Target, an aromatic ring hydroxylase from Spirochaetota: MAMASDQDIEDALYDVIDPELNMNIVDLGLVYRTHVAEGNIAEVDFTLTYPGCPLGDSIAADIVAQIKKQTDVTEVRANIVWHPPWSHEMMSENARLLMGYPI

Starting nanobody, numbered sequentially along its chain: QVKLQQSGGGLVQPGGSLRLSCAASESVLSKYTVGWYRQAPGNQRELVATINRRGLAGYADSVKGRFTISRDNAKNTVYLQMNNLEPGDTAVYYCNLERLFALGRTPNYWGQGTQVTVSS

Structure prediction before any mutation:
């Protein structure tokens, strides 16, 4: 069984939606790192739009669910990280167009 | 090194249609968000359409309902269908590949530009 690639993980993350913003977390710029470690283990470092956002656990759970659904990884480790702090500059131009933010 | 080859521009009357194409030199299109930009004389380059790797498209207000971006990963090509063209759409159009993943670092690749002229 082939190991999942970083692109496979990234593709699954496009289906993880921030429920307050109704936008995928990749286009929001919330995904800071992906890695497939030895043993076919997916690691994802992600952030939230502000400290204290109550959605951390639900987004982490959806990350795990989508990656397990779409890839053959053995384990998913979704880690909330806070540095660097998120800002609107991290959003894709696609997200900015759809949400009405300046380009 | 990815190279982008554009085609499909030209002169058209108001109300007409054109389809722009942007073909990548390597089978890597699936890794990128694609943007179409335009630049008219005396203006800054502006983003008019984007499509992410999953097919989610966004449009500038000035082109909504008239332009459609699409991608064909099997042909390694992106298209911009431009309908109901207006003189204000006259510009050089550029396709762009960007990767907006992992802390927002984005190597950008630009096509050579295609002139679109809308004139009666």
């Amino acid at each position: 069984m082939a190991m999942a690639s970083d692109q496979d993980i990234e593709d699954a993350l496009y289906d993880v939606i921030d429920p307050e913003l109704n936008m995928n977390i990749v286009d929001l710029g919330l995904v800071y790192r992906t890695h497939v470690a030895e043993g076919n283990i997916a690691e994802v470092d992600f952030t939230l739009t502000y400290p204290g956002c109550p959605l951390g656990d639900s987004i982490a759970a959806d990350i795990v669910a989508q990656i397990k659904k779409q890839t053959d990884v053995t384990e998913v480790r979704a880690n909330i990280v806070w540095h660097p702090p998120w800002s609107h500059e991290m959003m894709s131009e696609n997200a900015r167009l759809l949400m009405g933010y300046p380009i | 090194q990815v190279k982008l080859q554009q085609s499909g521009g030209g002169l058209v009357q108001p109300g007409g249609s054109l389809r722009l194409s942007c073909a990548a030199s390597e089978s890597v299109l699936s890794k990128y968000t694609v943007g179409w930009y335009r630049q008219a004389p005396g203006n800054q380059r502006e983003l008019v359409a984007t499509i992410n790797r999953r097919g989610l498209a966004g449009y500038a207000d000035s082109v909504k309902g008239r332009f459609t971006i699409s991608r064909d990963n099997a042909k390694n090509t992106v298209y911009l269908q431009m309908n109901n063209l207006e003189p204000g759409d006259t510009a050089v159009y550029y396709c762009n590949l960007e990767r907006l993943f992992a802390l927002g670092r984005t190597p950008n690749y630009w096509g050579q530009g295609t002139q679109v002229t809308v004139s009666s």

All structures and binding changes here are computed predictions, not measurements.

## Design 1: N52H

The N52H variant is predicted to bind much less strongly than the starting design. In CDR2, histidine keeps asparagine's hydrogen bond to target D27 and adds contact with target L98. Nearby, however, the binder's R53 loses its salt bridge to target E10, and R54 leaves target Y14. The bulkier ring may unsettle the loop, outweighing gains elsewhere.

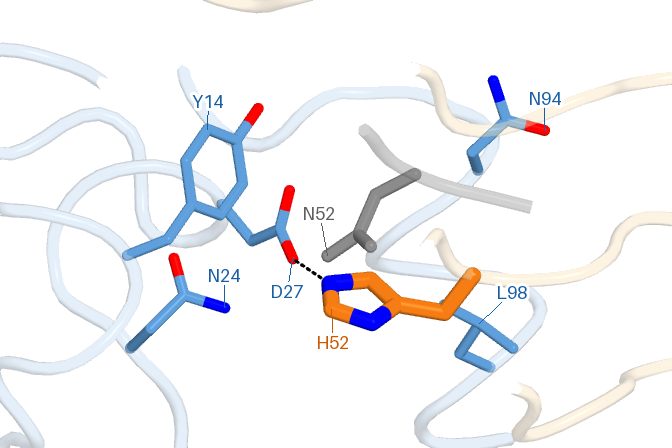
N52H near target D27 and L98, with the old side chain gray, the new one orange and target residues blue. Only one of the repeated predictions is pictured each time, with dashes for its possible hydrogen bonds; the text counts only contacts that most of the models share.

## Design 2: L56T

With L56T, predicted binding weakens. The backbone at this CDR2 position still hydrogen-bonds to target N94, but leucine's contacts with target M23 and L98 disappear. Threonine is probably too short and polar to cover that hydrophobic patch.

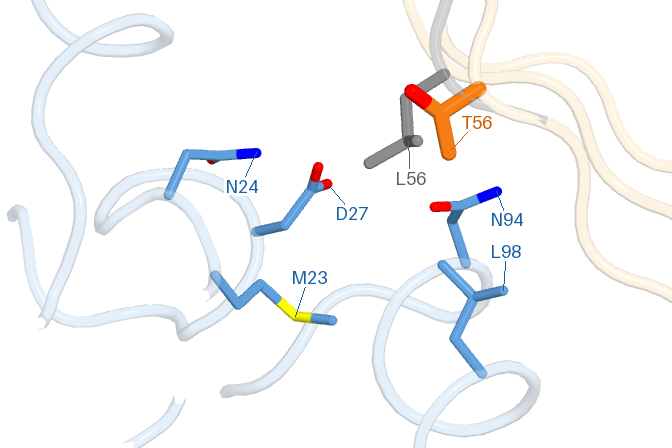
L56T beside target M23, N94 and L98.

## Design 3: A57T

Set against the running best, A57T has superior predicted binding and is carried forward. Both side chains only graze target L98, so any benefit is probably indirect. The binder's T33 and L47 settle against target N94, and its T50 reaches target L98. A better fit along this helix may outweigh losses that include the L56 backbone bond to target N94.

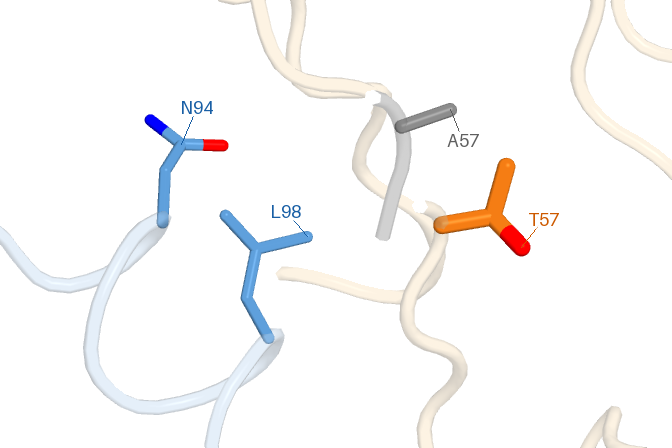
A57T near target N94 and L98.

## Design 4: L103G

The L103G variant is expected to bind less strongly than the running best. This CDR3 leucine rests on target Y32 and makes a backbone hydrogen bond with target V31. Glycine loses the bond and only brushes the ring, suggesting that a substantial side chain helps hold the loop against this strand.

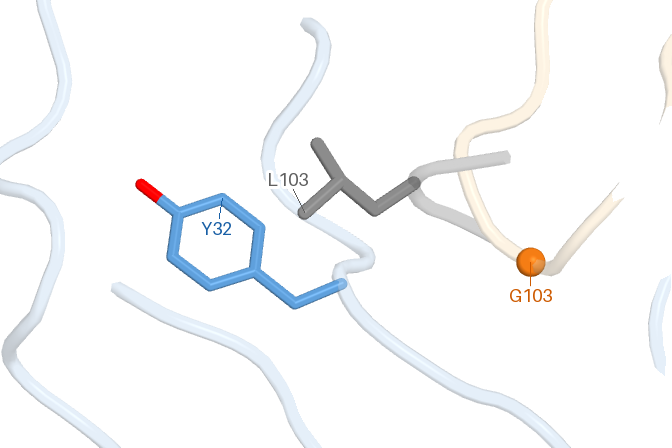
L103G beside target Y32, with the old binder laid onto the new pose.

## Design 5: G58S+A102G

With G58S+A102G, computed binding weakens sharply. Serine in CDR2 gains contact with target L98, while glycine in CDR3 gives up alanine's fit against target Y32 and R33. The pose shifts, and the binder's T50 leaves target L97 and L98. Either crowding at the helix or a looser CDR3 could be responsible.

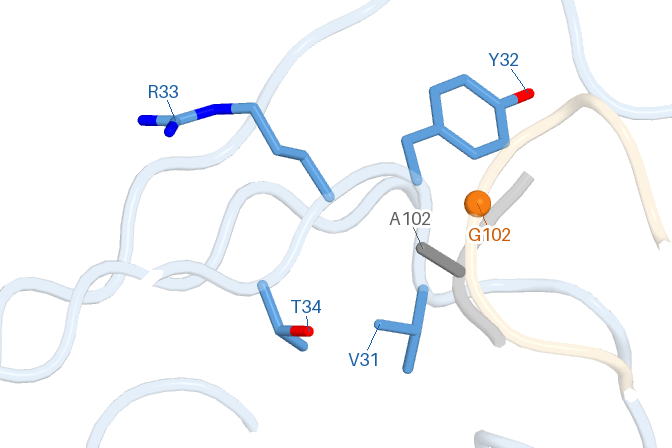
A102G near target V31, Y32 and R33.

## Design 6: G35E+R99L

G35E+R99L is far inferior to the running best in predicted binding. Glutamate in CDR1 adds a hydrogen bond to target N94. In CDR3, leucine keeps no lasting target contact, whereas arginine lies against target Q7 and forms salt bridges with E10 and D11. Losing that charge pairing is a plausible cause, though the glutamate may contribute.

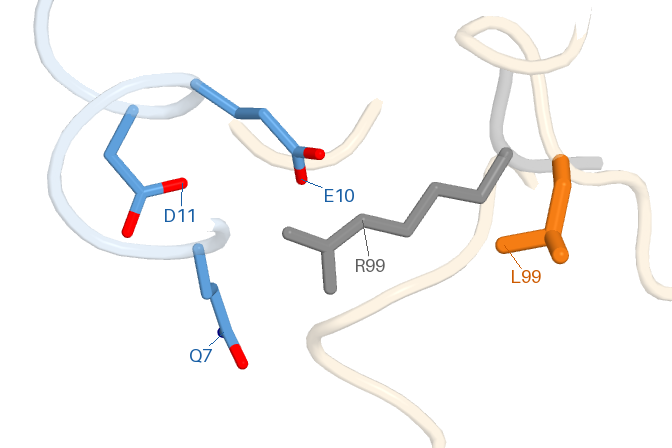
R99L near target Q7, E10 and D11.

## Design 7: T50V+R53Y+L56F

The T50V+R53Y+L56F variant is predicted to bind far less strongly than the running best. It cannot be placed reliably, so only the old CDR2 contacts offer clues. Valine lacks the hydroxyl for bonding to target N94, tyrosine lacks the charge to pair with target D11, and phenylalanine may crowd target M23 and L98.

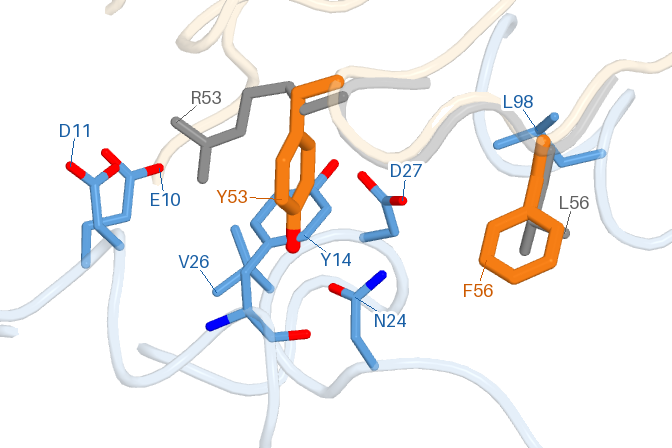
R53Y and L56F near target D11, Y14 and L98, with the variant laid onto the earlier design's pose.

## Design 8: V34T+N52K+F101Y

With V34T+N52K+F101Y, predicted binding drops steeply, and the pose is again uncertain. In the running best, binder V34 in CDR1 skims target N94, N52 bonds to target D27 and touches L98, and F101 in CDR3 lies against target E10. Lysine may be too long for position 52, echoing histidine's result, but no change is isolated.

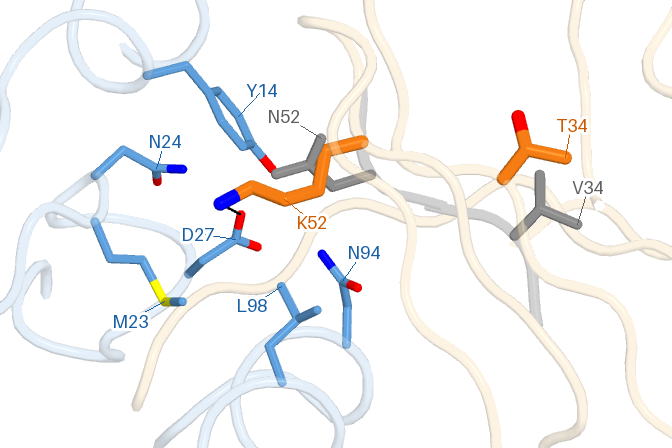
N52K and V34T near target D27, N94 and L98.

## Design 9: Y59R+L100G

Y59R+L100G surpasses the running best in modelled binding, and both changes are kept. Position 59 in CDR2 only grazes target L97, before and after. In CDR3, glycine trades leucine's contact with target S92 for a backbone hydrogen bond to target Y14, while the binder's F101 reaches target T34 and A102 reaches M90. Glycine may let the loop reseat itself, although arginine's share is unknown.

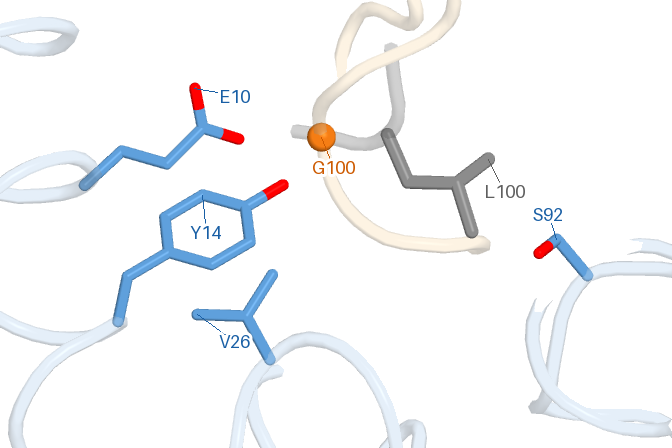
L100G near target Y14 and S92.

## Design 10: R53Y+G58M

The R53Y+G58M variant is expected to bind much less strongly than the running best, and it finds no dependable pose. Tyrosine again removes the salt bridge to target D11, while methionine adds bulk where glycine sits close to target L97 and L98. Either could disrupt CDR2.

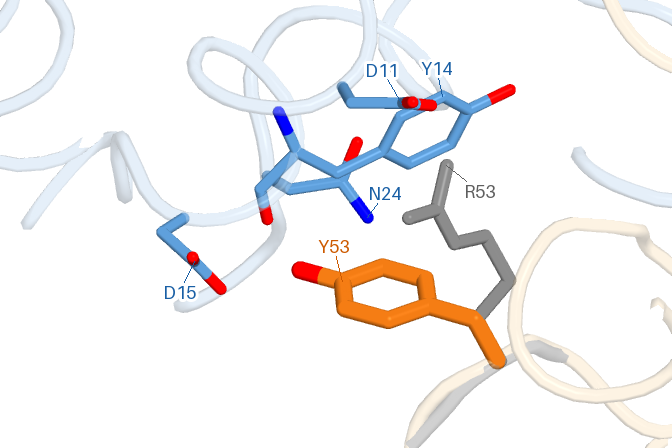
R53Y near target D11 and Y14, with the variant laid onto the earlier design's pose.

## Design 11: T50L+G58W

With T50L+G58W, computed binding weakens greatly, and no credible pose emerges. Leucine cannot reproduce threonine's hydrogen bond to target N94. Both changes also enlarge side chains facing target L97 and L98, where there may be little spare room.

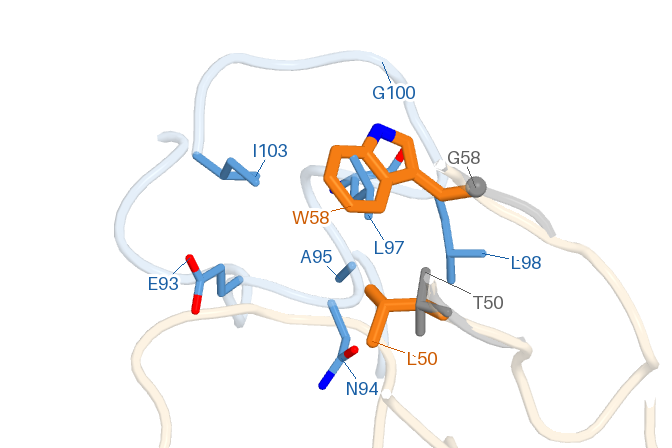
T50L and G58W near target N94, L97 and L98, with the variant laid onto the earlier design's pose.

## Design 12: V34K+E98D

Compared with the running best, V34K+E98D has far poorer predicted binding. Lysine makes no persistent target contact. In CDR3, glutamate hydrogen-bonds to target S92 and N94, but the shorter aspartate only brushes N94, suggesting that reach matters. The binder's G100 also loses its bond to target Y14. Lysine could add to the damage, since position 34 usually points into the nanobody core.

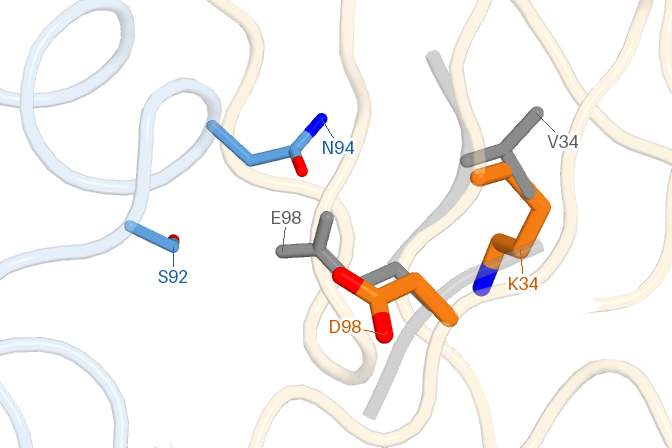
E98D and V34K near target S92 and N94.

## Design 13: R99M

The R99M variant is predicted to bind less strongly than the running best. Methionine is long but uncharged: it forfeits the salt bridges to target E10 and D11 and only skims Q7. The G100 backbone bond to target Y14 also goes, and a new bridge from binder R53 to target E10 apparently fails to compensate. This lone change supports a role for positive charge here.

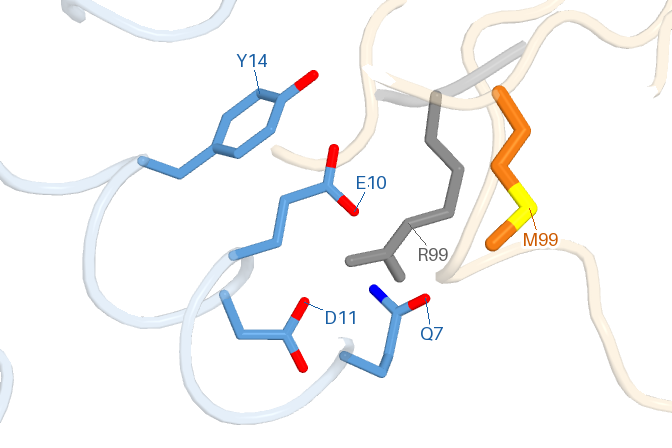
R99M near target Q7, E10, D11 and Y14.

## Design 14: T50F+L56I

With T50F+L56I, modelled binding falls markedly. Phenylalanine still contacts target N94, L97 and L98 but loses the hydrogen bond to N94. Isoleucine, branched closer to the backbone than leucine, slips almost clear of target L98. The binder's E98 also loses its bond to target S92, so the damage may spread beyond CDR2.

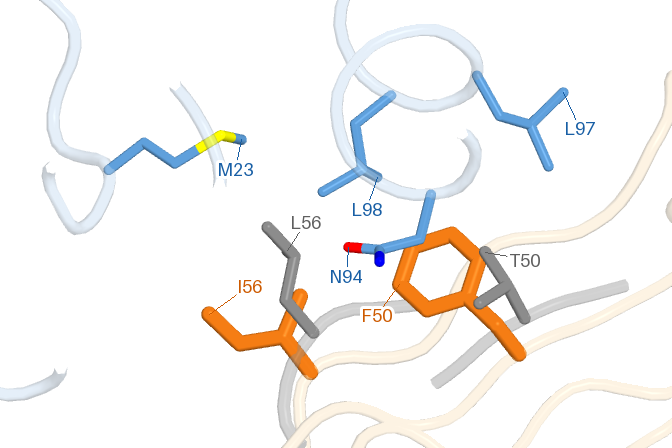
T50F and L56I near target N94, L97 and L98.

## Design 15: G35A+R99T+G100S

G35A+R99T+G100S falls far short of the running best in predicted binding. Alanine, like glycine, only grazes target N94, and serine still provides a hydrogen bond to target Y14. Threonine abandons the salt bridges to target E10 and D11, and the binder's K31 loses D11 too. The uncovered acidic patch is a likely contributor, consistent with the other R99 replacements.

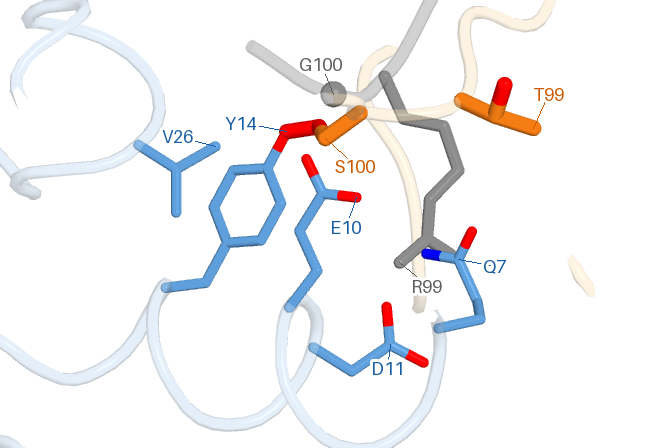
G100S and R99T near target E10, D11 and Y14.

## Design 16: R54Q+F101Y+L103Y

The R54Q+F101Y+L103Y variant is predicted to bind more strongly than the running best, and all three changes are kept. Where arginine only brushes target I17, glutamine nestles against I17 and M23, hydrogen-bonding to the target's N22 and N24 backbone and N24 side chain. Its amide can both donate and accept bonds, which suits this loop.

Y101 gives up target E10 but stays against target V31 through T34, adding hydrogen bonds to T34's backbone and side chain. Y103 retains target Y32 and loses P84. The new polar contacts plausibly explain the gain, though credit cannot be divided. F101Y also appears in design 8, so its value is best judged in context.

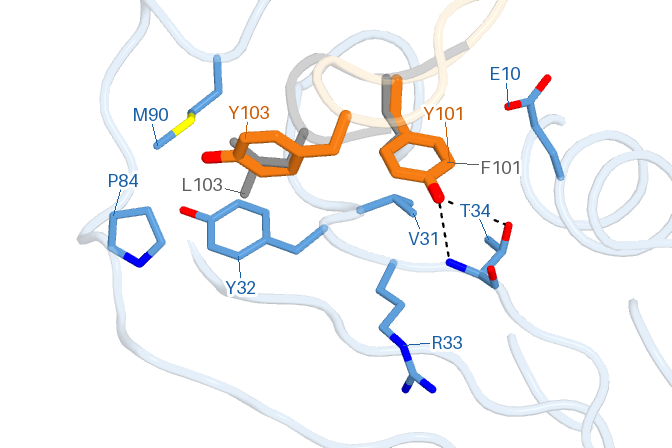
F101Y and L103Y near target V31, Y32, R33 and T34.

## The overall best

Design 16 is the overall best, carrying R54Q+A57T+Y59R+L100G+F101Y+L103Y. Its modelled interface is confident, and its predicted binding is far stronger than the starting design's.

Final sequence: QVKLQQSGGGLVQPGGSLRLSCAASESVLSKYTVGWYRQAPGNQRELVATINRQGLTGRADSVKGRFTISRDNAKNTVYLQMNNLEPGDTAVYYCNLERGYAYGRTPNYWGQGTQVTVSS

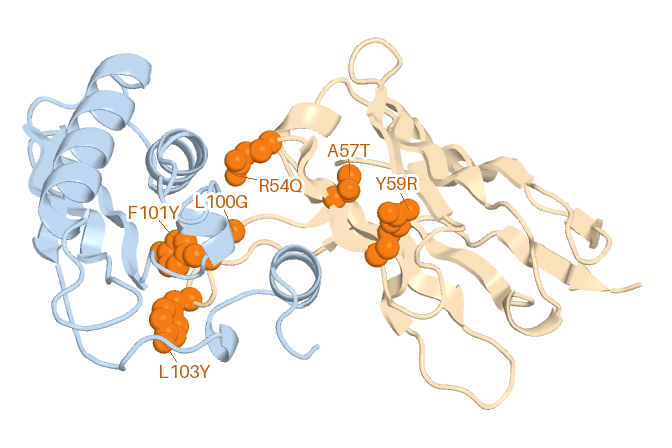
The final complex, with the target pale blue, the binder pale orange and side chains that differ from the start as orange spheres.

## What this target wants

At the target's acidic E10 and D11, the predictions favor arginine at binder position 99, supported by R53 and with G100 bonding to target Y14. Along the target helix bearing E93, N94, L97 and L98, they favor well-fitted hydrogen-bonding side chains at binder Y37, T50 and E98, with L47 supplying hydrophobic contact and threonine at 57 probably helping indirectly.

Binder position 52 appears to suit a compact amide facing target D27, and 54 a glutamine reaching the target's N22–N24 loop. The target's Y32–T34 strand accommodates tyrosines at binder positions 101 and 103.

The predictions argue against uncharged replacements for R99, histidine at 52, threonine for L56 and glycine at 103. They also discourage bulk at 50 or 58, removing R53's charge and shortening E98, although that evidence comes only from combined changes.